Minibinder variants against a CopG family transcriptional regulator

The target is a CopG family transcriptional regulator, or possibly one domain of it. Its site consists of an extended N-terminal segment, which includes a short strand, and the helices that follow.

Target sequence: MAYEDKQQFNVYLPPELIRRVKHAAVDSDTSLSGYVERVLATHLDRVERHGLDEASTVEGGPNPDA

Starting minibinder, 87 residues: SLITKKNFKSIKVKDDEKNDRLIITLTFRIKEDFNLTITITALNATGGIIQGEIEPSKPGEMTKEMGEMAMAELQAMVNALIKAVAS

Computed backbone of the complex, before any changes:
Amino acid sequence: MAYEDKQQFNVYLPPELIRRVKHAAVDSDTSLSGYVERVLATHLDRVERHGLDEASTVEGGPNPDA
Amino acid sequence: SLITKKNFKSIKVKDDEKNDRLIITLTFRIKEDFNLTITITALNATGGIIQGEIEPSKPGEMTKEMGEMAMAELQAMVNALIKAVAS
Repeated sequence: MAYEDKQQFNVYLPPELIRRVKHAAVDSDTSLSGYVERVLATHLDRVERHGLDEASTVEGGPNPDA
Repeated sequence: SLITKKNFKSIKVKDDEKNDRLIITLTFRIKEDFNLTITITALNATGGIIQGEIEPSKPGEMTKEMGEMAMAELQAMVNALIKAVAS
């Protein structure tokens, strides 16, 4: 059977997530959508480089290979 | 992998303050004439949840394997958003 309908899941939300996202956008001097896009793009970069299981990966150094 | 920076086309974020929710809509182009629309809805009411939804532009062309992969990738993306602000 084909995957024809929308699929849903629910995850418990940390308290005040919406407020925290808005606050982080202001702190970063970015639009709300700009902040969200940046967070997700960074995540997708990390997944492409290290896979889904390497959440605690490279912390950023001067070495481009790291 | 379906949900990637290469496939990413657009994002729309709606702050629905009246209903105390944030709606994030992303579009990924998987191939010519086949997109995935991802909707992430954060609802602050009643203790709070995040809902993730996947909607293919051509439902009949999405295999079960593609759907399962996309769902796993969506869950990881939602967790990354939570992590970014939960510290």

At the start, binder G48, I50, G52 and I54 form backbone hydrogen bonds along target Q7 to L13, while the binder's sheet and helix meet the target's helices. All structures and binding outcomes here are computed predictions rather than measurements. Each candidate is made from, and compared with, the best design so far, called the incumbent.

1. If V13->L/E53->Q is made, predicted binding is likely to be comparable. On the binder's first strand, leucine covers the same target residues as valine (L32, S33 and V36) and adds a backbone hydrogen bond to S33. On the fourth strand, Q53 trades a hydrogen bond with target Q8 for one with K6. The starting design remains the incumbent.

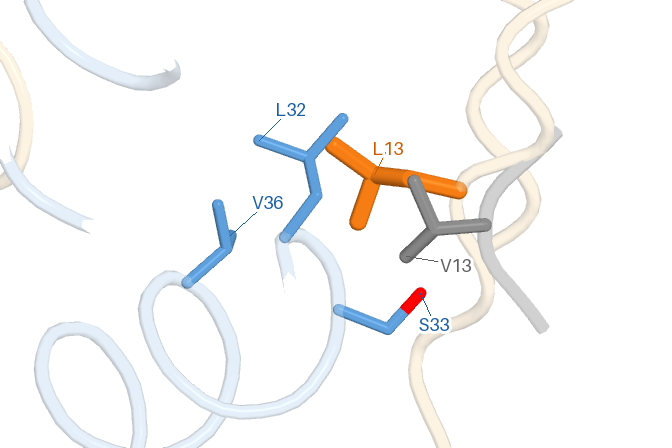
Binder V13->L beside target L32, S33 and V36, with the old side chain gray, the new one orange and target residues blue. Only one of the repeated predictions is pictured each time, with dashes for its possible hydrogen bonds; the discussion ignores those that don't recur across predictions.

2. F8->L/I50->N probably improves binding, according to the prediction. Binder loop residue L8 reaches target L44, where phenylalanine had no steady contact. In another loop, N50 keeps the backbone bond to target V11 and the contact with L13 but lets go of L17. The new hydrophobic contact may help, though neither mutation is tested alone. Both carry forward.

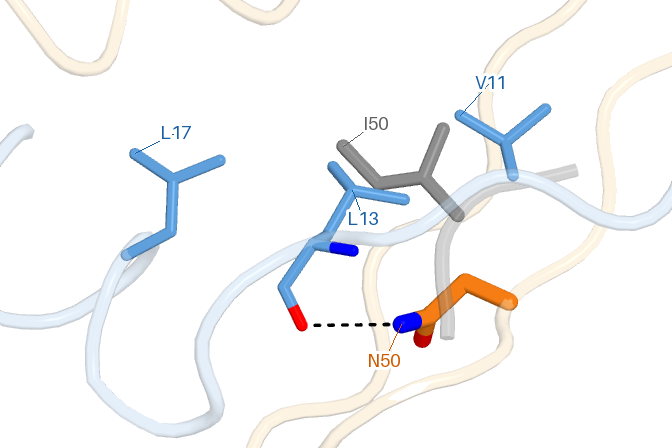
Binder I50->N with target V11, L13 and L17.

3. Predicted outcome of G47->F/A84->L: a less stable complex. In the binder loop, F47 only grazes the target, as glycine did, and on the helix L84 meets the same target V39 as alanine. The added bulk finds no firm new partner, and binder G60 loses its backbone bond to target D5. The incumbent stays.

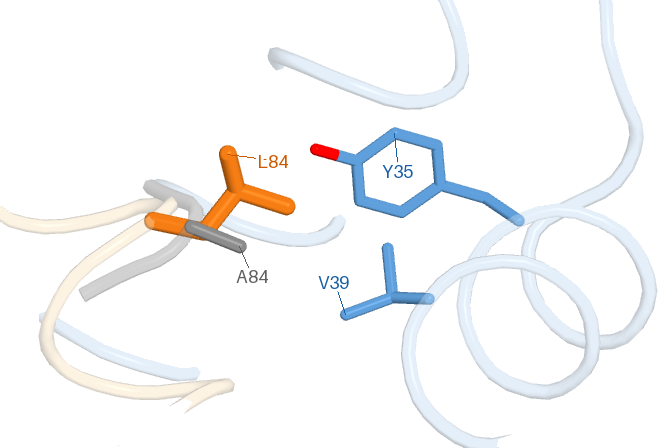
Binder A84->L near target Y35 and V39, with the old binder laid onto the new pose.

4. With L22->V/Q75->W, binding is expected to be comparable. On the second strand, V22 keeps target I18 and adds L32. On the helix, W75 rests against target V11, which glutamine only brushed. Binder N44 and V85 lose contact with target I18 and Y35, respectively, perhaps offsetting these gains. Neither mutation is kept.

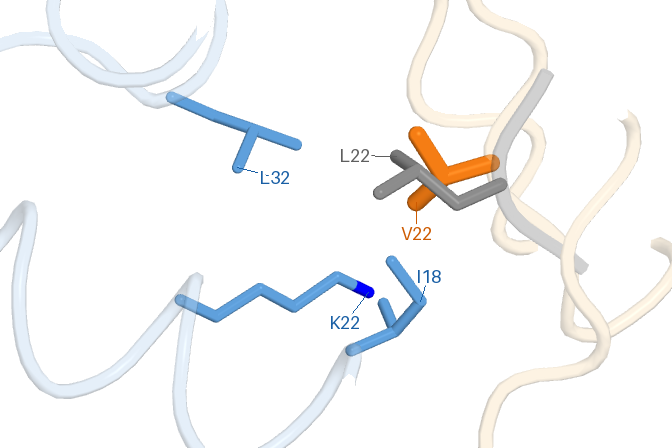
Binder L22->V with target I18, K22 and L32.

5. G48->T/Q51->S probably makes no difference to predicted binding. In the binder loop, threonine gives up glycine's backbone bond to target L13, while serine stays as loosely associated with target F9 and V11 as glutamine was. The contacts do not explain why the lost bond is tolerated. The incumbent stays.

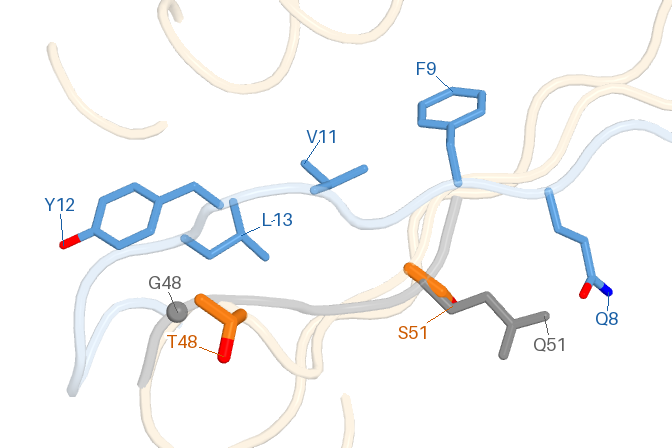
Binder G48->T/Q51->S along target Q8, F9, V11, Y12 and L13.

6. Computed outcome of E53->Y/E55->Y: stability is about unchanged. Both tyrosines on the binder's fourth strand lie against target K6, as the glutamates did. Y53 keeps the hydrogen bond to target Q8 but cannot form the salt bridge with K6, suggesting that this charge pair is replaceable. Neither mutation is kept.

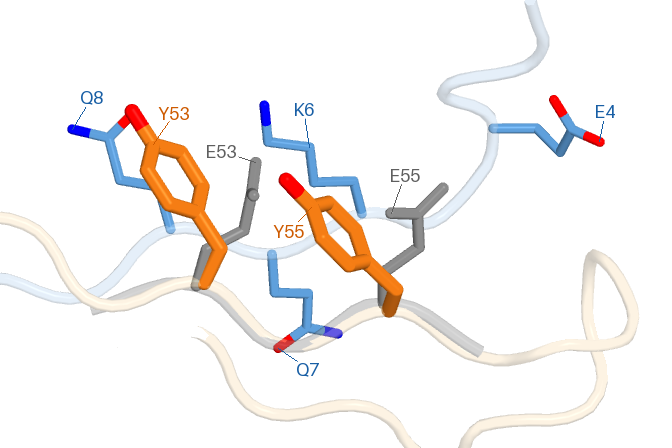
Binder E53->Y/E55->Y with target E4, K6, Q7 and Q8.

7. If T46->G/L74->T is made, predicted binding is likely to be far better. G46 itself only skims target L13 to P15, but its loop gains backbone bonds from binder N44, G47 and G48 to target E16, L13 and V11, respectively. Glycine's flexibility may let the loop settle along the target chain. On the helix, T74 contacts target F9, whereas leucine only brushed V11. Either mutation could be responsible, and both enter the incumbent.

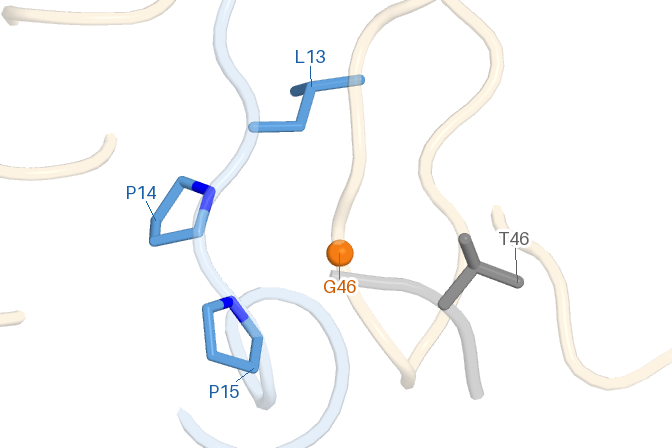
Binder T46->G beside target L13, P14 and P15.

8. D20->L/I24->Y probably impairs modelled binding severely. On the second strand, L20 loses aspartate's faint contact with target I18, and Y24 meets target V36 as isoleucine did. Binder N44 and G47 lose their backbone bonds, and I40 leaves target L13. A large, polar-tipped ring may fit poorly against this aliphatic surface and shift the binder. The incumbent stays.

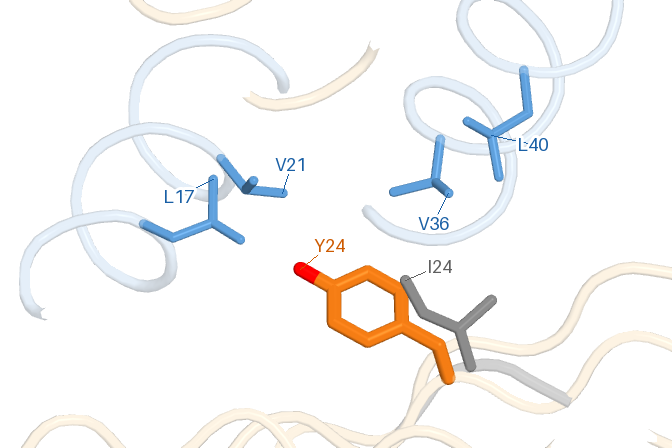
Binder I24->Y with target L17, V21, V36 and L40.

9. Predicted outcome of G48->M/G67->L: a more stable complex. Binder M48 retains the loop's backbone bond to target V11 and lays its side chain against N10 and Y12. On the helix, L67 engages target Y3 and Q7, where glycine scarcely reached Y3. Both plausibly cover surface that glycine left open, and the pair carries forward.

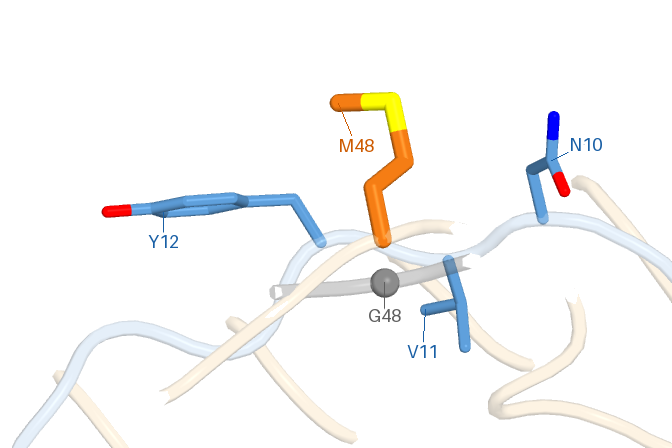
Binder G48->M with target N10, V11 and Y12.

10. A42->G/M71->Q probably impairs predicted binding. Binder position 42, on the third strand, stays at the fringe of target L13 and I18, and helix residue 71 still meets target F9. However, the backbone bonds from binder N44 and G47 disappear. Glycine may loosen the strand leading into that loop, and an amide may suit the aromatic ring less well than methionine. Neither mutation is kept.

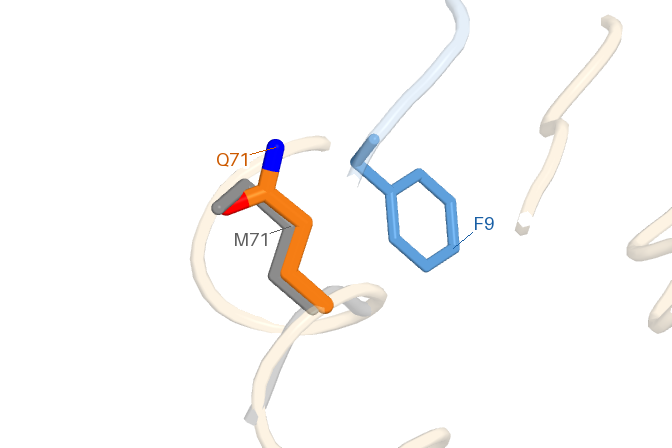
Binder M71->Q beside target F9.

11. If Q51->L/G52->L is made, binding is expected to be poorer. Binder loop residue 51 loses its backbone bond to target F9 and its contact with L13, meeting Q8 instead. On the fourth strand, L52 keeps its own bond to target F9 and adds contact with V11, but the backbone bond to V11 passes from binder M48 to N50. This suggests a less favorable alignment of the chains. The incumbent stays.

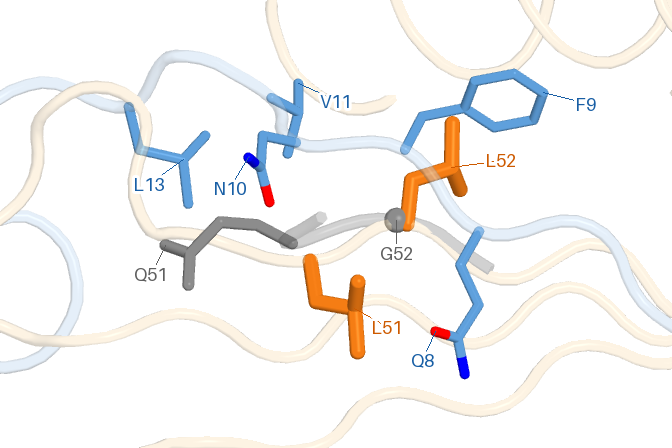
Binder Q51->L/G52->L along target Q8, F9, N10, V11 and L13.

12. Computed outcome of P59->R/L81->Y: a much less stable complex. In the loop, R59 largely loses proline's contact with target E4. On the helix, Y81 extends beyond leucine's partners, target V21 and V39, to L17, V36 and L40. Meanwhile, binder N44 and G47 lose their backbone bonds, so the ring may be acting as a wedge. Neither mutation is kept.

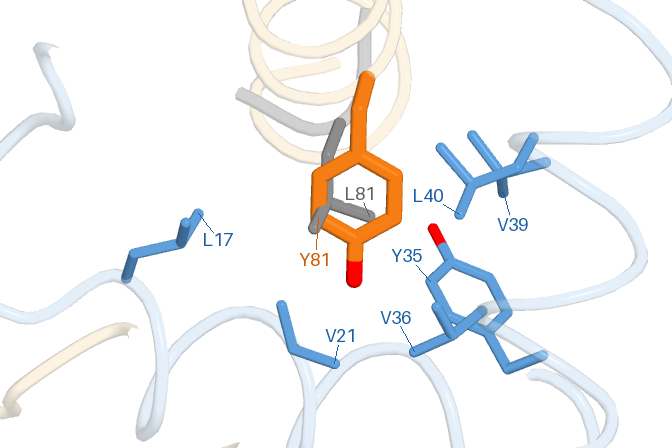
Binder L81->Y among target L17, V21, Y35, V36, V39 and L40.

13. With I49->N/V85->W, predicted binding is likely to be far poorer. Binder loop residue 49 loses only a glancing contact with target N10. Near the end of the helix, valine nestled among target R20, V21, A24 and Y35, whereas tryptophan reaches just L17 and R20, apparently too large for that recess. Binder M48 also loses its bond to target V11. The incumbent stays.

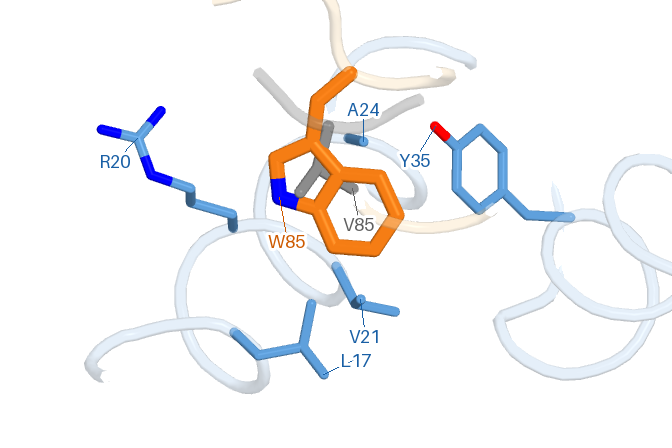
Binder V85->W with target L17, R20, V21, A24 and Y35.

14. L22->W/T74->L probably weakens modelled binding greatly. On the second strand, W22 adds target V21 and K22 to leucine's I18 and L32. On the helix, L74 meets target F9 and V11 just as threonine did. Binder N44 loses its bond to target E16, and binder M48 leaves target N10. Either larger side chain could be displacing the loop, and neither is kept.

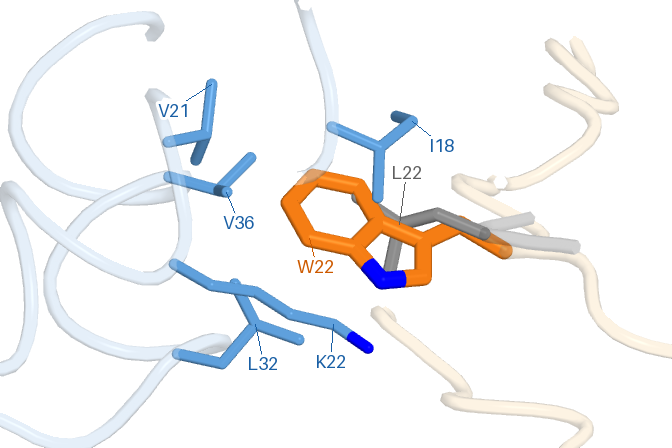
Binder L22->W with target I18, V21, K22, L32 and V36.

15. Predicted outcome of T74->F/L81->I: a strongly destabilized complex. On the binder helix, F74 retains target F9 and V11, while I81 exchanges target V21 and V39 for L40. Binder I40 and G47 both lose their hold on target L13. Bulk at 74 or branching close to the backbone at 81 could be responsible. The incumbent stays.

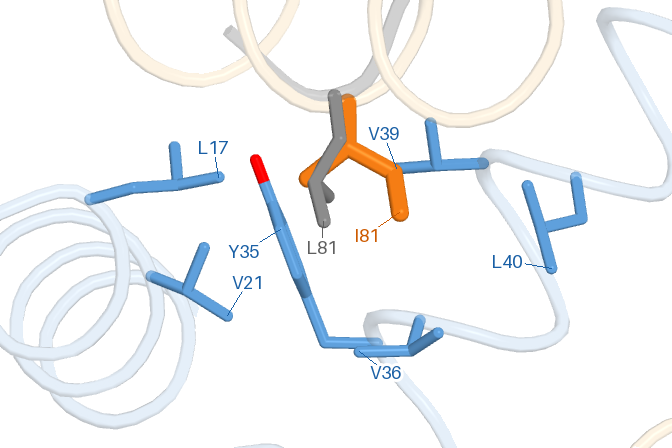
Binder L81->I among target L17, V21, Y35, V36, V39 and L40.

16. A42->G/Q75->L probably impairs predicted binding sharply. Binder position 42 again keeps its faint contacts. On the helix, L75 holds target V11 and gains F9, but loses glutamine's contact with Y12 and hydrogen bond to its backbone. Binder N44 and G47 lose their bonds too. Tryptophan at 75 was tolerated in an earlier background, so the glycine shared with candidate 10 may contribute. Neither mutation is kept.

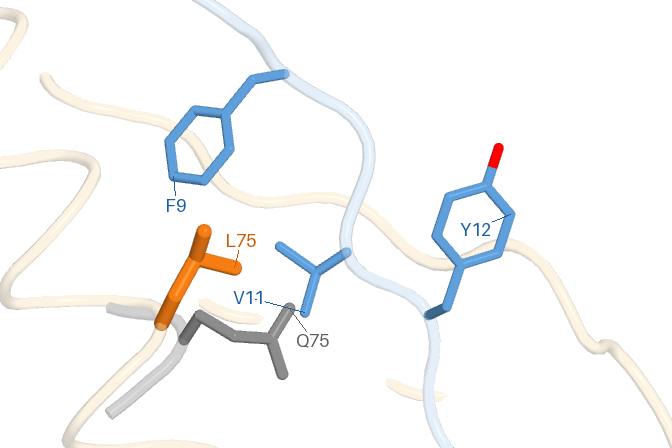
Binder Q75->L with target F9, V11 and Y12.

17. If I54->Y/L81->W is made, binding is expected to be far poorer. On the fourth strand, Y54 preserves the backbone bond to target Q7 and the contact with F9. W81 spreads across the same helical patch as tyrosine did, while binder I40 leaves target L13 and binder N44 loses its bond to target E16. Crowding is again a plausible cause. The incumbent stays.

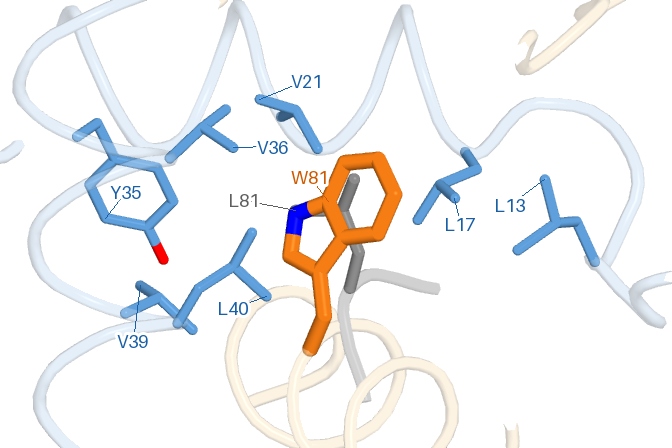
Binder L81->W among target L13, L17, V21, Y35, V36, V39 and L40.

Candidate 9 is the best design overall. It carries F8->L/T46->G/G48->M/I50->N/G67->L/L74->T, has a confidently modelled interface and is predicted to bind far better than the start.

Final sequence: SLITKKNLKSIKVKDDEKNDRLIITLTFRIKEDFNLTITITALNAGGMINQGEIEPSKPGEMTKEMLEMAMAETQAMVNALIKAVAS

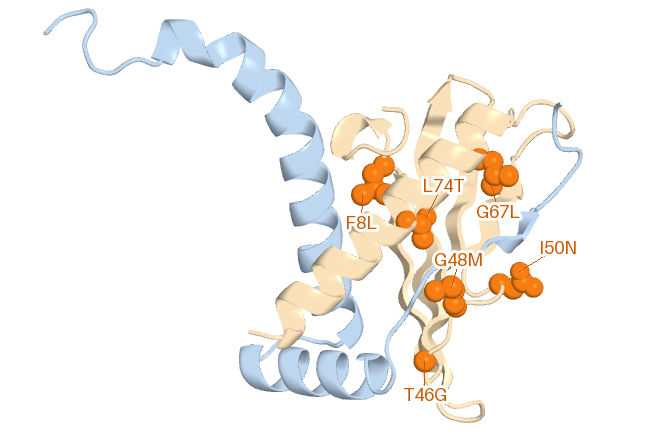
The whole final complex, with the target pale blue, the binder pale orange and side chains that differ from the start as orange spheres.

The predictions favor a binder that follows the target's extended segment with backbone hydrogen bonds, here from N44, G47, M48, Q51, G52 and I54. They favor glycine at binder 46 together with threonine at 74, and nonpolar M48 and L67 to cover target Y12 and Y3. Binder L8, which reaches target L44 when introduced, is favored along with N50. Target F9 is surrounded by binder I54, M71 and T74. Binder D15 forms a salt bridge with target K22, while the charges at binder 53 and 55 appear optional.

Against the target's helices, the predictions favor modest aliphatic side chains: binder L22, I24, L81 and V85. Candidates with aromatics at these positions fare much worse, as do those with leucine restored or phenylalanine placed at 74. Those with glycine at 42 or leucines at 51 and 52 also decline. Because mutations come in pairs, these preferences are inferences. The main thing to avoid appears to be bulk that gains local contact while disturbing the loop's backbone bonds and the contact between binder I40 and target L13.